Refining a nanobody against a TlpA family protein disulfide reductase

The starting design is a 116-residue nanobody set against a largely helical patch of a TlpA family protein disulfide reductase from Alkalicoccus. All structures and outcomes here come from a structural model: they are likely, but no experiment has verified them. Residues are numbered sequentially along each chain, not by an antibody scheme.

Target sequence: MSMPAFELYDIEEKRKYSSEEFQGKPLIITFWVSWCPDCNRDLEAKKVFYEAMDSDRLNMVMIHVPGRESEKGAGLKHYRDNNFPFLSLQDNGQKTYDAYQCMTLPTTVVVDKNGGVEAKFHDKASIQDMMPAVARVMM

Starting nanobody: EVKLVESGGGLVQPGGSLRLSCAASGSAFRYLPMGWYRQTPGKQRDLVADITPGGTTNYGDSVKGRFTISRDNTKNTVYLQMNSLKPEDTAVYYCYGFSFRLNIYWGQGTQVTVSS

Predicted starting complex, target first:
Amino acid sequence: MSMPAFELYDIEEKRKYSSEEFQGKPLIITFWVSWCPDCNRDLEAKKVFYEAMDSDRLNMVMIHVPGRESEKGAGLKHYRDNNFPFLSLQDNGQKTYDAYQCMTLPTTVVVDKNGGVEAKFHDKASIQDMMPAVARVMM
Amino acid sequence: EVKLVESGGGLVQPGGSLRLSCAASGSAFRYLPMGWYRQTPGKQRDLVADITPGGTTNYGDSVKGRFTISRDNTKNTVYLQMNSLKPEDTAVYYCYGFSFRLNIYWGQGTQVTVSS
């Protein structure tokens, strides 16, 4: 199953990114909002994982879902305050979130180098639960 | 560093069963996702099964319903129970483990041959 295509600005609206730009390397996508405690716990674990790994072999990208925020500007503030080492894109409301058939926040999507969706993880999954899927796309 | 040793391969008739074991050395075993790939000569390795430290499993399509992966963290061992074996299951079976540093650890492999 191929990843749904997107063209989204980064959360600071500096540059537009196409989903095609991430092909050629495995990709982890995290859908998130600022108020969500599970999102914060999940992204902190991913930050630790990202800093421990060889970043040249795997892309990690966040997608902020403003259609699920309670306060304008909260996502950008949260992104800046936490100094995440990976890029966040900005969804159009929740259009991309819906296209990926997400049912939770956070939702994590593991994508292989050819744009194939390997796995999707709900909000209760740990980074350790995700590692077999990461291993499969790295092989 | 993790060292993996497979055992339990052999020759079996179609419809038979085998149980493979993968013993891991090192204190980190209980934190590693583990699994099995298989390879026939001249072909890429195919996913057979994998299992998280917490016990969540995943299977390749060709083995679902016939193979069962399990782990015993007290024995540092992963098992593959293979039932209803077919000639197309003939391969070298490799145990693997995967680390947060994106390192893949492979065993030496064990031969499984399904033939009448």

In CDR3, the nanobody's F98, F100 and L102 cover a hydrophobic surface that includes the target's F49, M53, L58, M131, V134, A135 and M138. The nanobody's Y37, Y96, I104 and W106 gather around target M139, while its P33 and T52 rest on target P132. Its L47 lies against target R136, with which its D50 forms a salt bridge. Every substitution below is made in the nanobody, on the best design so far.

Is the N58->T variant predicted to bind worse than the starting design? No, better. This CDR2 position only grazes target R136, whether it holds asparagine or threonine, so the contacts do not explain the gain. T58 is carried forward.

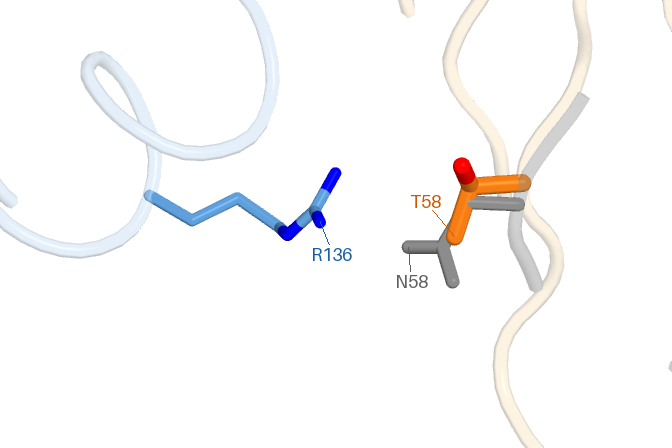
N58->T beside target R136, with the old side chain in gray, the new one in orange and the target in blue. Throughout, dashed lines are the polar contacts of just the one model drawn; a bond that most other predictions lack is treated as absent in the text.

Does the model have Y96->L binding more tightly than the best design so far? No, far less tightly. Y96, at the base of CDR3, lies against target M139, and with leucine there is no reliable bound structure. Leucine is still hydrophobic, but it probably lacks the reach and flat face that an aromatic ring offers to methionine. Y96 stays.

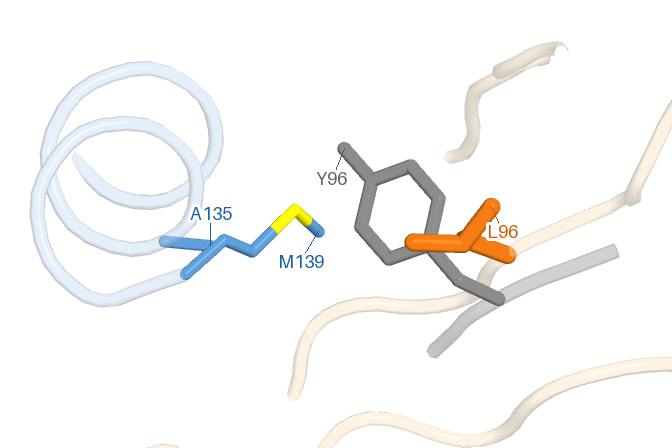
Y96->L with target A135 and M139.

Would passing over F98->E mean missing a better predicted binder? No, computed binding falls sharply. F98 in CDR3 covers the target's V134, A135 and M138, and the model cannot place the glutamate variant with confidence. Burying a charge against these nonpolar side chains, with nothing to replace the water it loses, is likely to be costly. F98 is retained.

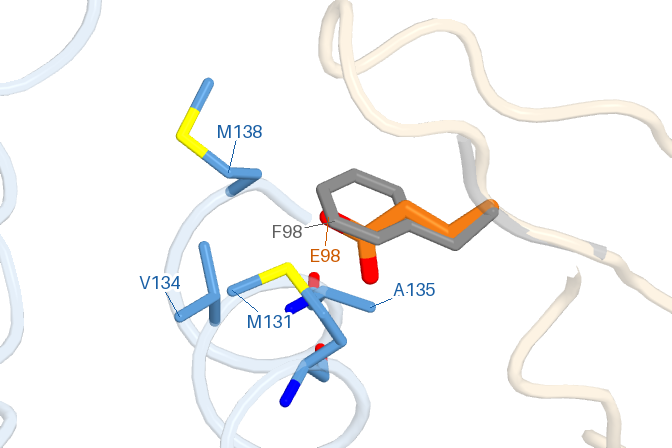
F98->E laid onto the earlier design's pose, with target M131, V134, A135 and M138.

Is T52->K expected to weaken binding? Yes, greatly. The nanobody's T52, in CDR2, sits against target P132, and the lysine variant finds no convincing pose. A long, charged side chain probably fits badly where a compact one meets the proline ring. Threonine remains.

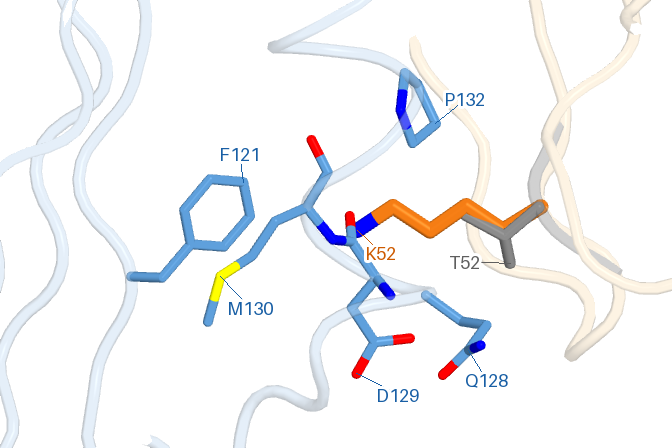
T52->K laid onto the earlier design's pose, with target F121, Q128, D129, M130 and P132.

Does P33->T/I104->T tighten modelled binding? No, it loosens it. P33 in CDR1 touches target M131 and P132, but threonine keeps only P132. I104 in CDR3 lies against target M138 and M139, whereas threonine just brushes M139. The nanobody's L102 also stops packing against target R57. Both substitutions trade nonpolar surface for a hydroxyl, which may explain the loss, though their shares cannot be separated. Neither is kept.

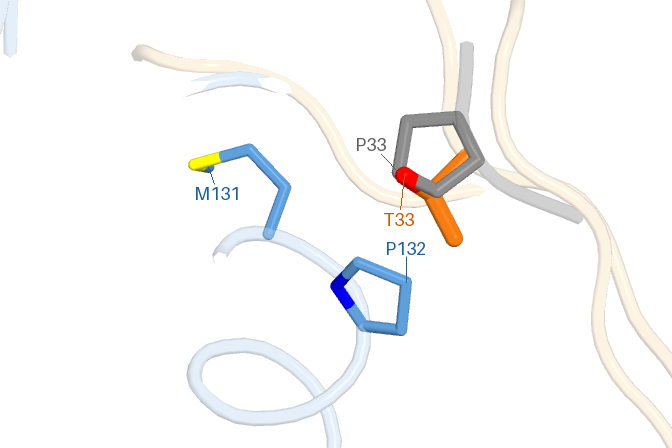
P33->T with target M131 and P132.

If we skip P53->I/T58->R, do we miss a design predicted to bind better? Yes, computed binding improves. In CDR2, P53 has no steady partner, while isoleucine reaches target Q128. Arginine exchanges the glancing contact of T58 with target R136 for packing against target P132, presumably through the hydrocarbon part of its side chain. The nanobody's T56 gains a hydrogen bond to target D129, while its L47 and D50 lose their contacts with R136, salt bridge included. CDR2 seems to settle toward the target's Q128, D129 and P132. This round cannot credit either substitution alone, and both go forward.

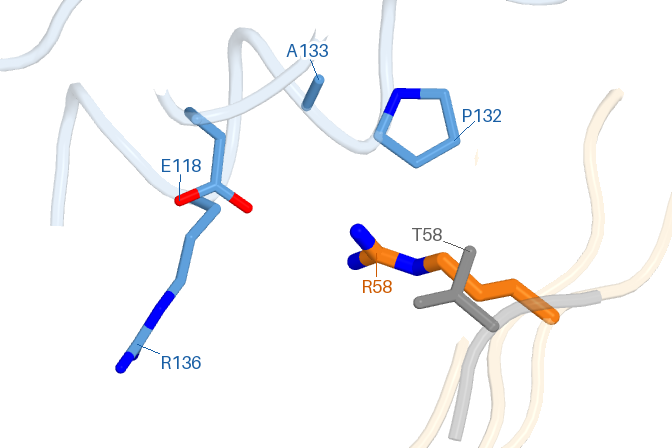
T58->R with target E118, P132, A133 and R136.

Is the N103->D variant going to bind worse in the model? No, better. N103 in CDR3 hardly meets target R57, but aspartate forms a salt bridge with it. The two side chains are nearly the same shape, so the gain most likely comes from placing a negative charge beside the arginine. D103 joins the best design so far.

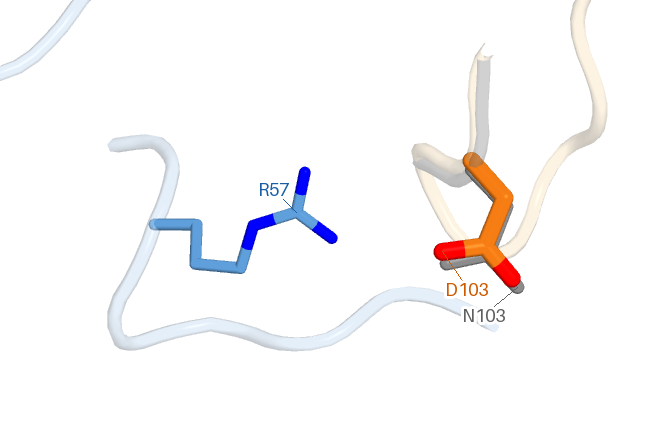
N103->D with target R57.

Is T56->S/F100->L predicted to bind more tightly than the best design so far? No, much less tightly. Beforehand, T56 in CDR2 hydrogen-bonds to target D129, and F100 in CDR3 rests on target F49 and A52. The variant has no dependable pose. Serine keeps the hydroxyl but loses a methyl group, and leucine gives up an aromatic ring, so either could contribute. Both are set aside.

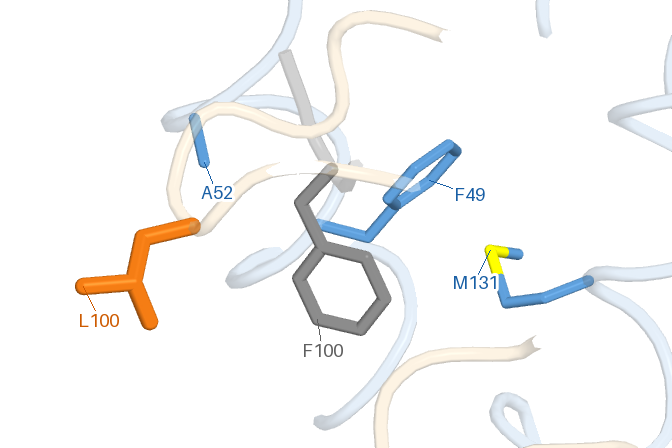
F100->L laid onto the earlier design's pose, with target F49, A52 and M131.

Would leaving out P33->V cost us a better predicted binder? No, modelled binding declines. Valine touches target M131 and P132 just as proline does, but the nanobody's I53 loses contact with target Q128. Proline's ring restricts the backbone, so it may hold CDR1 and the neighbouring CDR2 in a way that valine cannot. P33 stays.

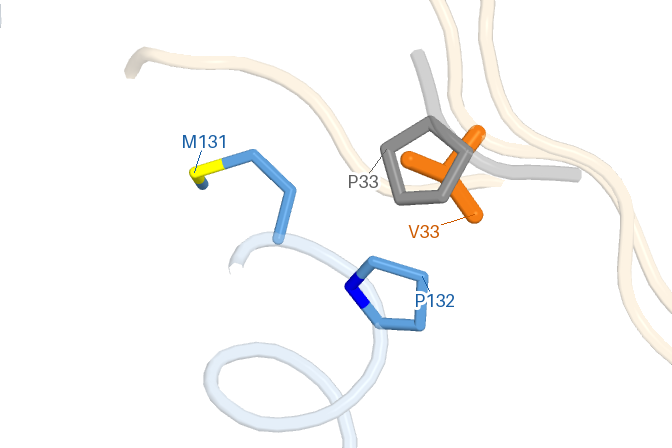
P33->V with target M131 and P132.

Does R58->T/F100->L make predicted binding worse? Yes, far worse. Threonine gives up the arginine's packing on target P132 and only skims target R136, although the nanobody's D50 regains its salt bridge to R136. Leucine still meets target F49 but no longer reaches target A52. Both variants containing F100->L fare very badly, which casts suspicion on losing the ring, though each carries a second change. The pair is discarded.

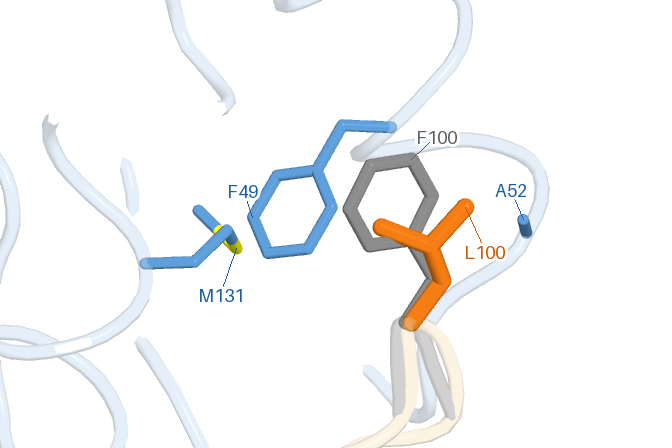
F100->L with target F49, A52 and M131.

Is T52->A computed to bind more tightly than the best design so far? No, less tightly. Alanine still touches target P132, but the surrounding contacts rearrange. The nanobody's T56 loses its hydrogen bond to target D129, its R58 moves from P132 to target R136, and its L47 and D50 return to R136. Together with the lysine result, this suggests that threonine is about the size needed to seat CDR2. T52 is kept.

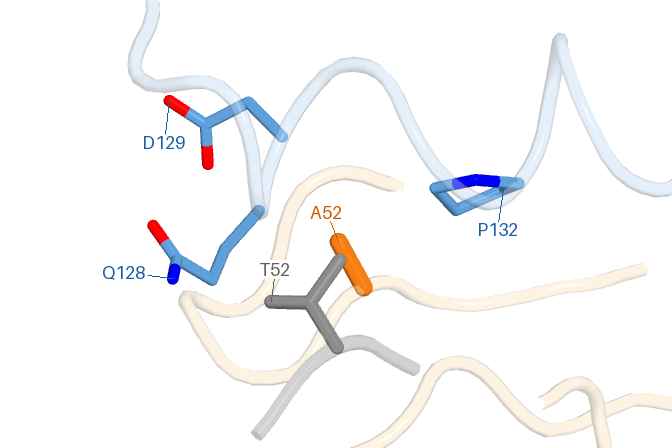
T52->A with target Q128, D129 and P132.

Would dropping R58->T, taken on its own, mean missing a better binder in the model? No, predicted binding weakens. The packing on target P132 gives way to a faint touch on target R136, and the nanobody's T56 loses its hydrogen bond to target D129. Restoring the salt bridge from D50 to R136 and adding a contact from F100 to target I127 do not compensate. This isolates a benefit of arginine over threonine with I53 present. The drop is also smaller than for R58->T/F100->L, implying that F100->L does harm of its own there. R58 remains.

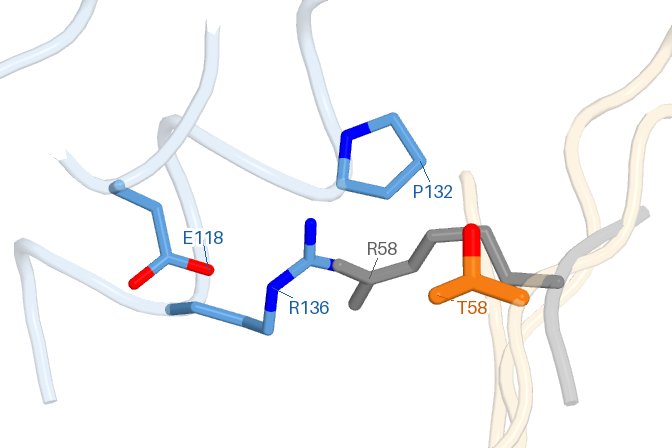
R58->T with target E118, P132 and R136.

Should we expect P33->A to bind worse? Yes, the predicted loss is large. Alanine retains the contacts with target M131 and P132, but the nanobody's R58 shifts from P132 to target R136, and its D103 loses the salt bridge to target R57. Its D50 pairs with R136 again, and its T52 touches target D129. Such distant changes fit the idea that proline helps position the whole binding face, with small alanine a poorer stand-in than valine. Proline is retained.

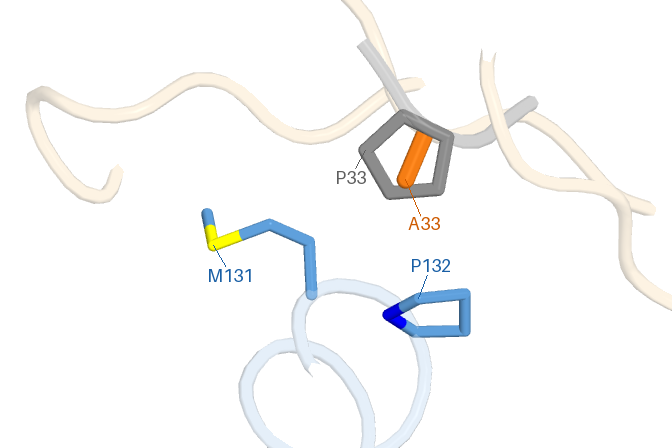
P33->A with target M131 and P132.

Does Y96->Q give tighter predicted binding than the best design so far? No, far weaker. Tyrosine packs against target M139, and with glutamine the model settles on no trustworthy complex. Since neither nonpolar leucine nor polar glutamine can replace it, the large aromatic ring is probably what matters. Y96 is left in place.

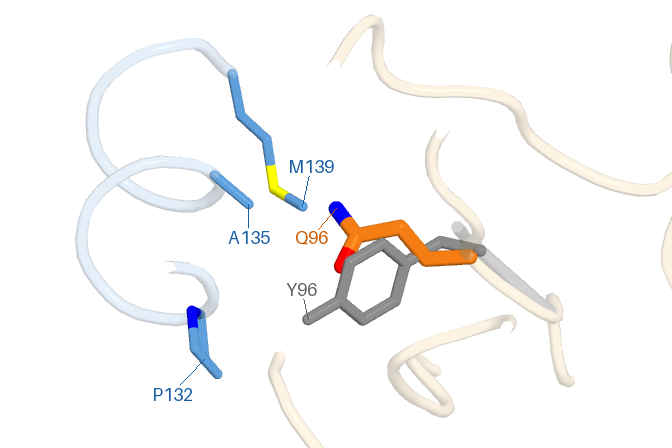
Y96->Q laid onto the earlier design's pose, with target P132, A135 and M139.

If L102->D is left out, is a better predicted binder lost? No, computed binding drops steeply. L102 in CDR3 nestles among the target's F49, M53, L58 and M138, with its backbone hydrogen-bonded to target R57. The aspartate variant cannot be placed reliably. Although R57 is close, this side chain points into a hydrophobic pocket, where a charge is likely to be unwelcome. Leucine stays.

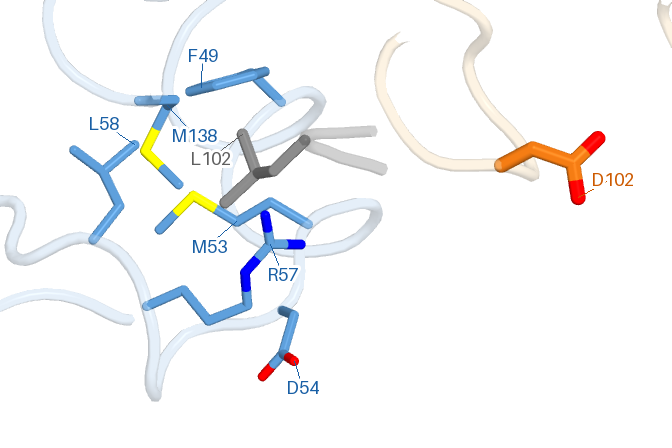
L102->D laid onto the earlier design's pose, with target F49, M53, D54, R57, L58 and M138.

Is the T52->A/G54->S variant predicted to bind worse? Yes, worse. In CDR2, G54 only grazes target Q128, while serine hydrogen-bonds to target D129. Alanine keeps touching target P132, but as with T52->A alone, the nanobody's T56 loses D129, its R58 moves from P132 to target R136, and its D50 pairs with R136. The new hydrogen bond apparently fails to make up for that rearrangement, and G54->S by itself remains untested. Neither substitution is adopted.

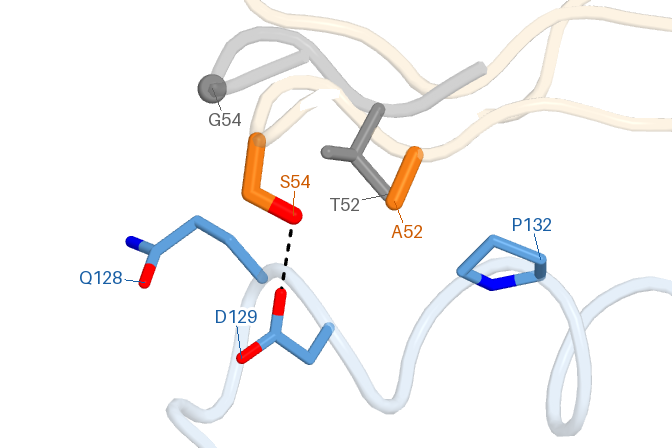
T52->A/G54->S with target Q128, D129 and P132.

The best design overall differs from the start by P53->I/N58->R/N103->D. It is predicted to bind far better than the starting design, with a confidently modelled interface.

Final nanobody: EVKLVESGGGLVQPGGSLRLSCAASGSAFRYLPMGWYRQTPGKQRDLVADITIGGTTRYGDSVKGRFTISRDNTKNTVYLQMNSLKPEDTAVYYCYGFSFRLDIYWGQGTQVTVSS

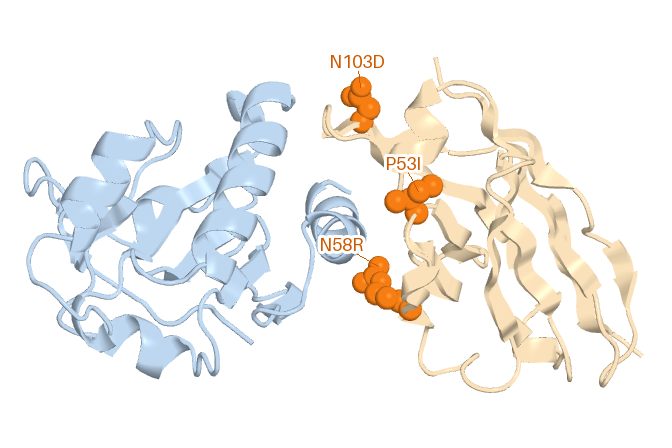
The whole final complex, with the target in pale blue, the nanobody in pale orange and the side chains that differ from the start as orange spheres.

The predictions favor a binder that covers this target's hydrophobic patch with large nonpolar side chains. In the nanobody, that means aromatic Y96 against target M139, F98 over target V134, A135 and M138, F100 against target F49 and A52, and L102 in the pocket beside target M53 and L58. The nanobody's Y37, I104 and W106 complete the cover around M139, though none was tested alone. Around target P132, the model prefers rigid P33, compact T52 and long R58, accompanied by I53 against target Q128 and the hydroxyl of T56 at target D129. A negative charge is favored at nanobody position 103, where it can pair with target R57.

The predictions argue against charges at nanobody positions 52, 98 and 102, against shrinking T52 or replacing P33, and against giving up the rings at 96 and probably 100. They also give little reason to chase the salt bridge between nanobody D50 and target R136, since every variant that regains it loses other contacts and is predicted to bind worse.